# Nanobody variants against a lactococcin 972 family bacteriocin

The target was a lactococcin 972 family bacteriocin from Streptomyces: MKRSFLRLALAFTAVLGLMGLGSVGTASAAGTAVATTQYFSGFGTGSSVWTAESSAYNDAYTKASFAGYARYTCRQSGIPYTRQISPYMYWSNVTVSCTKWT

The starting nanobody, numbered sequentially along its chain: DVQLVESGGGLVQPGGSLRLSCAASGFTSNNFVLGWFRQAPGKEREFIGAIFWNGGFAYYADSEQGRFTISRDNSKNTLYLQMNSLRPEDTAVYYCAKENPDSPTLYKPDTYAYWGQGTLVTVSS

Predicted starting complex, target first:
């Protein structure tokens, strides 16, 4: 769980106002706008490094979507862990970092 | 230091089942692969399958026809091989191994850096 990015984005913006656009959110039942960052792992296979990694990223984005994180909020995190599992197949594990406001 | 210790081998009748364990220690992260191999007398080590520890995703050699299942218990740092419908040709020493992260292949024994001592499985009437 990487919280360092969250601290950088929010620690700067402790200004109370009517709108929380990128600086400070207002508290309410719908809440003060709070950035939440979560990591998702994806797994994929394919006949090449490219297809295995693409499949793995699609899996990670799908998991993020089910958890309420829109694809456009996700960024690739780290280097894909890709290996040849047979003479004709590659296996990949990847990670994405996604953010939402709640 | 990485250490791998297999257990659970023994004598079993044809058609029987057996679960092997591999106690694993000395890891600093969850981003690694453990594999299962076996070596029958007079044969080279044969790849059975591998598991990516983070998330527990397993892959099996094409020659395994659905009789074996690889799993792990994160809380006990233990890898398992569940073997069903055992046949005499499954008689072998079974090994768990940890991949060398610098090697791009996972189905060849040469690319694994750490090995257990093995556990003998004998399938006989």
């Amino acid at each position: 769980m990487k919280r360092s990015f969250l601290r950088l984005a929010l620690a700067f913006t402790a200004v109370l106002g009517l709108m929380g656009l990128g600086s400070v959110g207002t508290a309410s039942a719908a809440g003060t706008a709070v950035a939440t960052t979560q990591y998702f792992s994806g797994f994929g296979t394919g006949s090449s490094v490219w297809t295995a990694e693409s499949s793995a990223y699609n899996d990670a984005y799908t998991k993020a979507s089910f958890a309420g994180y829109a694809r456009y909020t996700c960024r690739q995190s780290g280097i894909p862990y890709t290996r040849q599992i047979s003479p004709y197949m590659y296996w990949s594990n990847v990670t994405v970092s996604c953010t939402k406001w709640t | 230091d990485v250490q791998l210790v297999e257990s659970g081998g023994g004598l079993v009748q044809p058609g029987g089942s057996l679960r092997l364990s591999c106690a694993a220690s000395g890891f600093t992260s969850n981003n690694f692969v453990l594999g299962w191999f076996r070596q029958a007398p007079g044969k080279e080590r044969e790849f059975i399958g591998a598991i990516f520890w983070n998330g527990g995703f397993a892959y099996y050699a094409d020659s395994e026809q659905g009789r074996f299942t690889i799993s792990r218990d994160n809380s006990k740092n233990t890898l398992y091989l569940q073997m069903n419908s055992l046949r005499p040709e499954d008689t072998a020493v079974y090994y768990c191994a940890k991949e060398n992260p610098d090697s791009p292949t996972l189905y060849k024994p040469d690319t694994y850096a750490y090995w257990g001592q093995g556990t003998l499985v004998t399938v006989s009437s």

Every structure and outcome here was computed, and none was measured in an experiment.

(1) The first mutant changed the binder's Tyr59 to Ile, in CDR2, where the tyrosine had rested against target Ile85. Computed binding stayed about level, and the starting design remained the incumbent. Ile59 touched target Ile85 and Trp91, while binder Val33 and Leu106 lost contact with that tryptophan, so gains and losses may have cancelled.

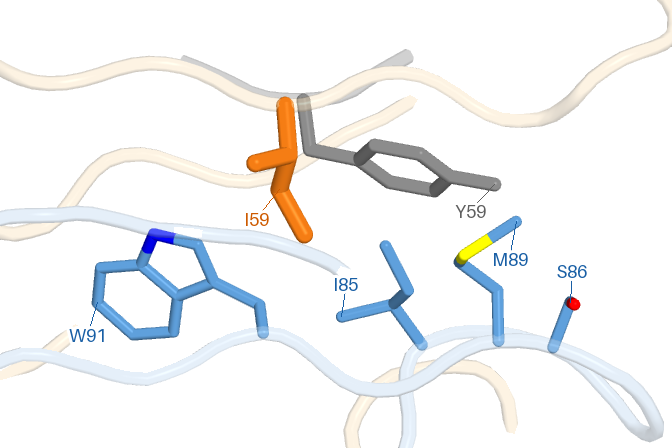
Binder Tyr59 to Ile, with the old side chain in gray, the new one in orange and target Ile85, Ser86, Met89 and Trp91 in blue. Throughout, dashed lines are the polar contacts of just the one model drawn; the text counts only contacts that most of the models share.

(2) Pro101 to Gln altered a CDR3 residue whose backbone hydrogen-bonded to target Arg83. Computed binding hardly moved. Glutamine kept the bond, which presumably did not depend on the proline ring.

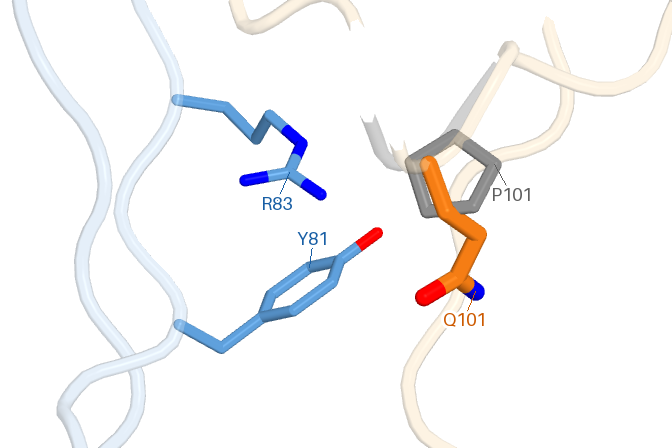
Pro101 to Gln near target Tyr81 and Arg83, with the old binder laid onto the new pose.

(3) Tyr59 to Val put a small branched side chain where the binder's ring had met target Ile85. There was no real change in computed binding. Valine reached both Ile85 and Trp91 on the target, suggesting that a modest hydrophobic group sufficed here.

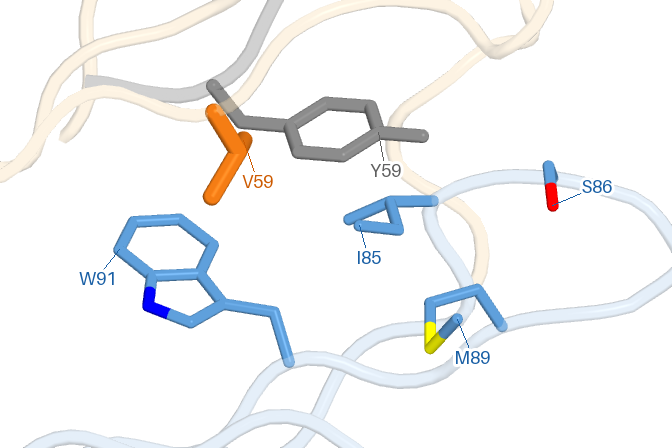
Tyr59 to Val, with target Ile85, Ser86, Met89 and Trp91.

(4) Phe52 to Ser removed a CDR2 ring that lay against target Phe43, Tyr81, Trp91 and Asn93. Computed binding went down, and Phe52 stayed. The mutant could not be placed reliably on the target, so its contacts were unknown. A small polar side chain probably could not cover this largely aromatic patch.

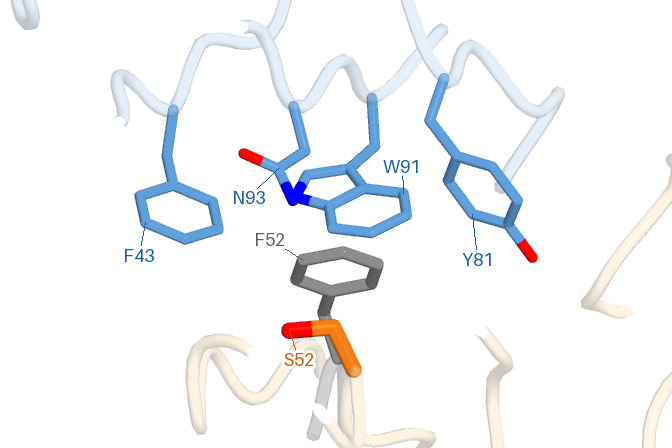
Phe52 to Ser, with target Phe43, Tyr81, Trp91 and Asn93.

(5) Ser103 to Ala took the hydroxyl off a CDR3 residue that only grazed target Arg83. Computed binding held steady. Alanine made the same marginal contact, so the hydroxyl seemed to contribute little.

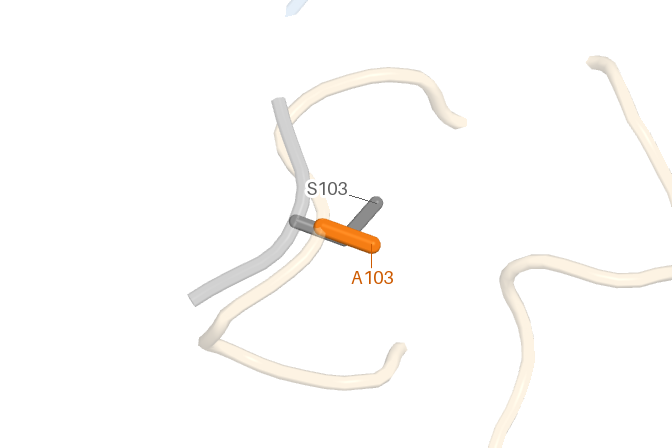
Ser103 to Ala, with no target residue close enough to be drawn.

(6) Asn54 to Ser shortened a CDR2 side chain that had brushed target Phe43. The mutant roughly matched the incumbent in computed binding. The pose shifted and serine found no lasting contact, but the asparagine had probably offered little to lose.

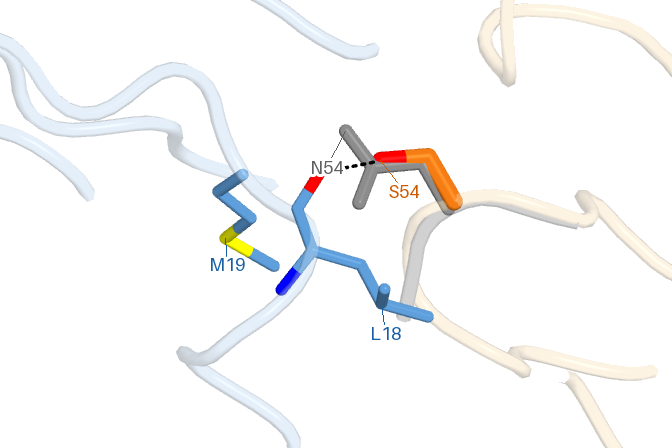
Asn54 to Ser, with target Leu18 and Met19 and the old binder laid onto the new pose.

(7) In CDR3, Tyr107 to Phe modified a ring that lay along target Gln84, Ile85, Ser86 and Pro87. Computed binding was essentially unchanged. Phenylalanine covered the same stretch, implying that the packing came from the ring and did not need the hydroxyl.

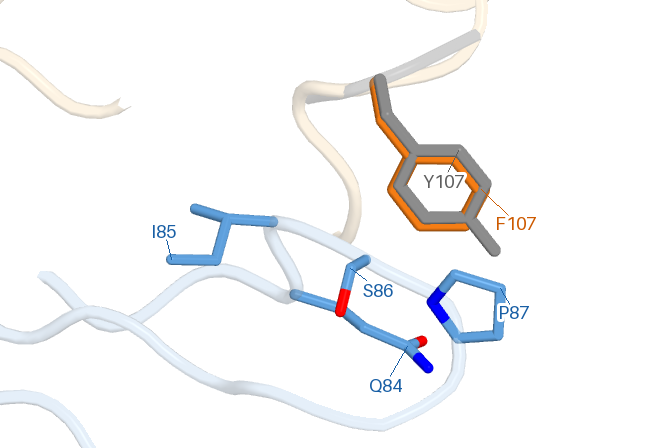
Tyr107 to Phe, with target Gln84, Ile85, Ser86 and Pro87.

(8) Asp102 to Ser removed a negative charge from a CDR3 position with no consistent target contact. This left computed binding about where it was. Serine likewise found no partner, which may explain the tolerance. Elsewhere, binder Phe52 lost contact with target Phe43, and binder Phe57 with target Trp91, at no evident cost.

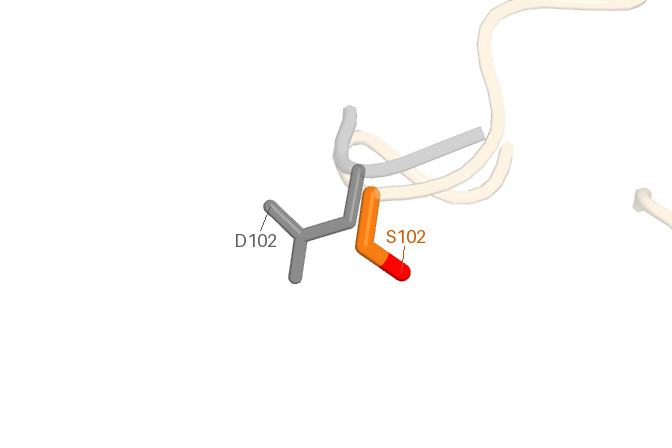
Asp102 to Ser, with no target residue near enough to be shown.

(9) Leu106 to His replaced a CDR3 residue that touched target Arg83, Ile85 and Trp91 and shared a backbone hydrogen bond with Gln84. Computed binding went neither clearly up nor down. Histidine kept the backbone bond and the packing against Arg83, and added a hydrogen bond to that arginine, perhaps offsetting the lost hydrophobic contacts.

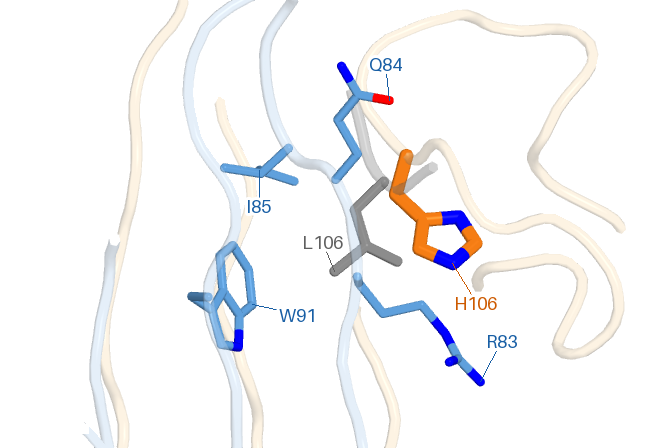
Leu106 to His, with target Arg83, Gln84, Ile85 and Trp91.

(10) Asn31 to Ile changed a CDR1 residue in faint contact with target Asn93. Little happened to computed binding. Isoleucine leaned on target Tyr81 instead, a contact that apparently brought no net benefit.

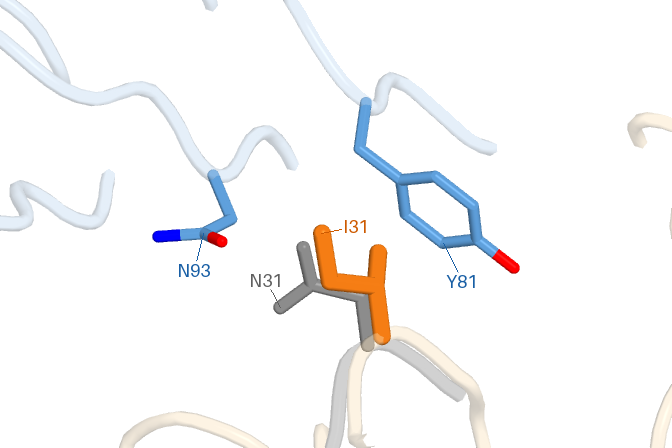
Asn31 to Ile, with target Tyr81 and Asn93.

(11) Leu106 to Asp placed a charge where the binder's leucine had met target Arg83, Ile85 and Trp91. Computed binding came out about the same. In a shifted pose, aspartate formed a salt bridge with Arg83 and kept the backbone bond to target Gln84, and binder Tyr59 hydrogen-bonded to Trp91. Binder Pro101 lost its bond to Arg83 and Val33 its contact with Trp91, plausibly making an even trade.

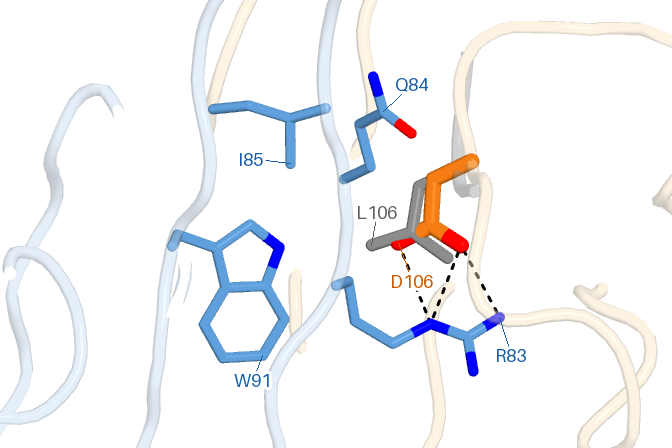
Leu106 to Asp, with target Arg83, Gln84, Ile85 and Trp91.

(12) Phe52 to Leu put an aliphatic side chain in place of the binder ring facing target Phe43, Tyr81, Trp91 and Asn93. Computed binding remained similar, leaving the starting design as the incumbent. Leucine reached the same residues, although binder Phe57 lost contact with Trp91. Set beside the serine mutant, this suggested that position 52 needed hydrophobic bulk more than aromaticity.

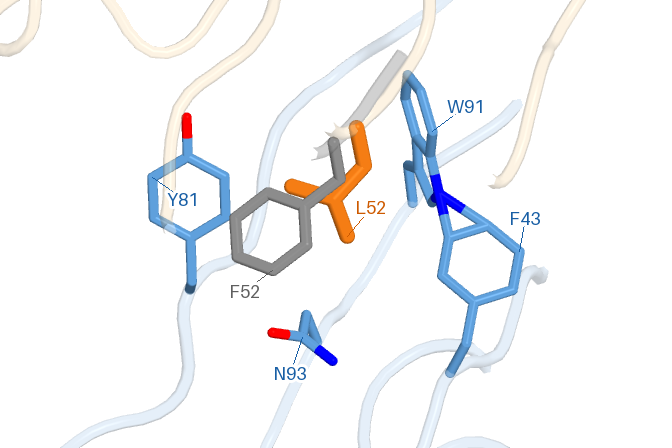
Phe52 to Leu, with target Phe43, Tyr81, Trp91 and Asn93.

(13) Pro104 to Phe enlarged a CDR3 residue whose only contact was a hydrogen bond between its backbone and that of target Gln84. Computed binding went up sharply, and this mutant became the incumbent. Phenylalanine kept the bond and spread over target Thr82, Arg83, Gln84 and Tyr90, probably burying surface that proline had left exposed. Binder Ala50 also met target Ile85, and binder Tyr59 hydrogen-bonded to target Ser86. These gains apparently outweighed the loss of binder Glu99's salt bridge to Arg83 and of Leu106's contacts with target Ile85 and Trp91.

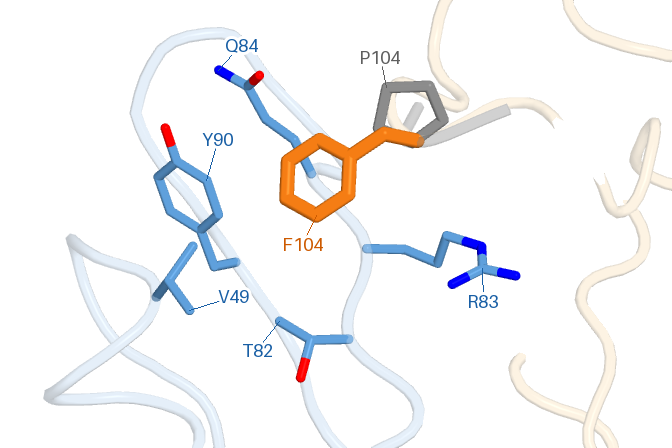
Pro104 to Phe, with target Val49, Thr82, Arg83, Gln84 and Tyr90.

(14) With Phe104 in place, Tyr59 to Gln replaced a binder ring that now touched target Ile85, Ser86 and Met89 and hydrogen-bonded to Ser86. Computed binding went down steeply, so Tyr59 was retained. Glutamine contacted target Thr45, Ile85 and Trp91. Binder Ala50 lost its contact, while Glu99 regained its salt bridge. Since Ile and Val had been tolerated, a polar amide against hydrophobic surface was a likely problem, though those earlier mutants lacked Phe104.

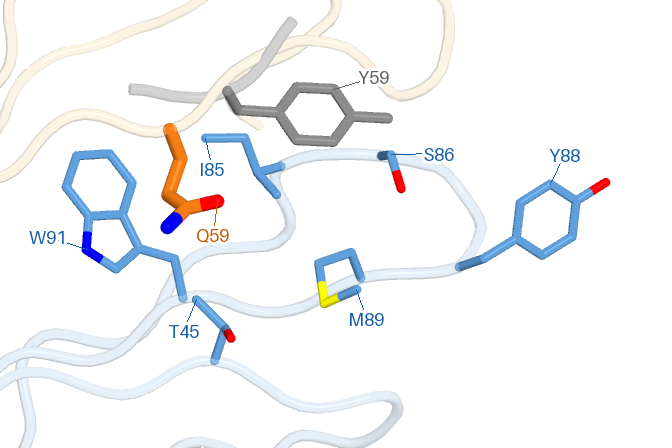
Tyr59 to Gln, with target Thr45, Ile85, Ser86, Met89 and Trp91.

(15) Asn54 to Ile changed a CDR2 residue that, in the incumbent, only skimmed target Ser41 and Asn93. Computed binding went up, and Ile54 was carried forward with Phe104. Isoleucine settled against target Phe43, while binder Phe52 left that ring and picked up target Arg83 and Ile85. Binder Asn31 gained target Tyr81, though Val33 and Ala50 lost contacts. A branched hydrocarbon probably suited the Phe43 ring better than polar asparagine or serine.

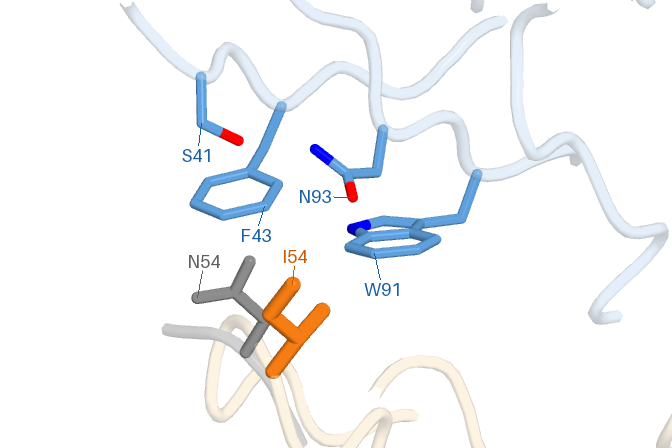
Asn54 to Ile, with target Ser41, Phe43, Trp91 and Asn93.

(16) Gly55 to Asn added a side chain at the neighboring CDR2 position, where glycine had scarcely reached target Phe43. The substitution sent computed binding up and joined the incumbent. Asparagine lay against Phe43, and binder Ile54 now also touched target Trp91. Fuller coverage of the aromatic patch was the likely reason, as no hydrogen bond from the amide to the target appeared.

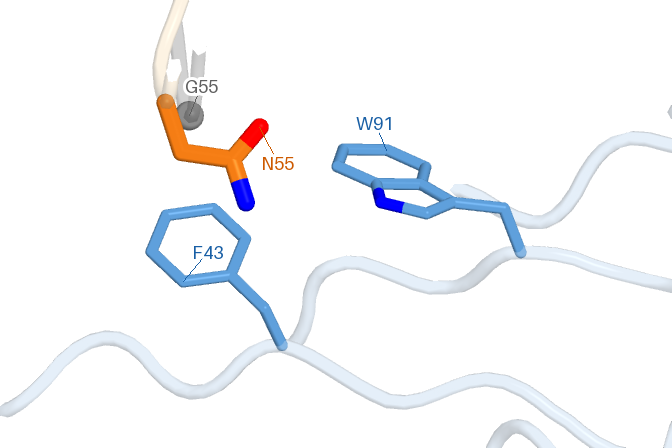
Gly55 to Asn, with target Phe43 and Trp91.

The best design combined Pro104 to Phe, Asn54 to Ile and Gly55 to Asn. Its computed binding was far above that of the start, and its interface was predicted with confidence.

Its sequence: DVQLVESGGGLVQPGGSLRLSCAASGFTSNNFVLGWFRQAPGKEREFIGAIFWINGFAYYADSEQGRFTISRDNSKNTLYLQMNSLRPEDTAVYYCAKENPDSFTLYKPDTYAYWGQGTLVTVSS

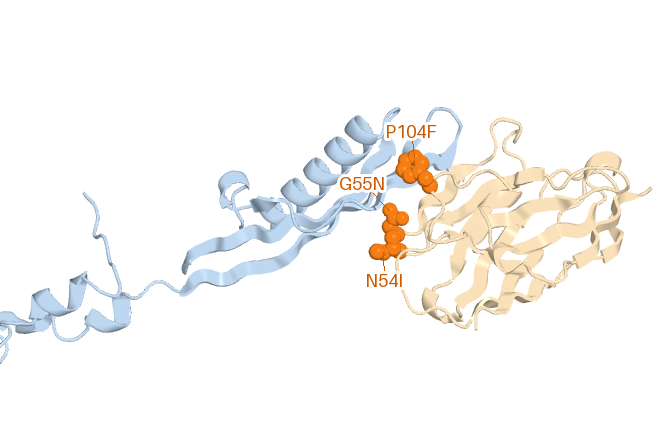
The final complex, with the target in pale blue, the binder in pale orange and the side chains that differ from the start as orange spheres.

Against this target, the predictions favored covering the exposed faces of its strands. In CDR2, that meant a bulky hydrophobic residue at 52 (Phe or Leu) against target Tyr81 and Trp91, with Ile54 and Asn55 over target Phe43. Binder Phe57, never varied, lay on target Thr45, Ile85 and Trp91. Position 59 favored a hydrophobic side chain against target Ile85, with Tyr retained and Ile or Val tolerated in the starting design.

In CDR3, the predictions favored Phe104 against target Thr82 through Gln84 and Tyr90, and accepted Tyr or Phe at 107 along target Gln84 through Pro87. Backbone hydrogen bonds tied binder positions 101 and 103 to target Arg83, and 104 and 106 to target Gln84, which may be why the side chains at 101, 103 and 106 mattered little. The substitutions to avoid were those that put polar groups on the hydrophobic center of the site: Ser at binder position 52 and Gln at 59.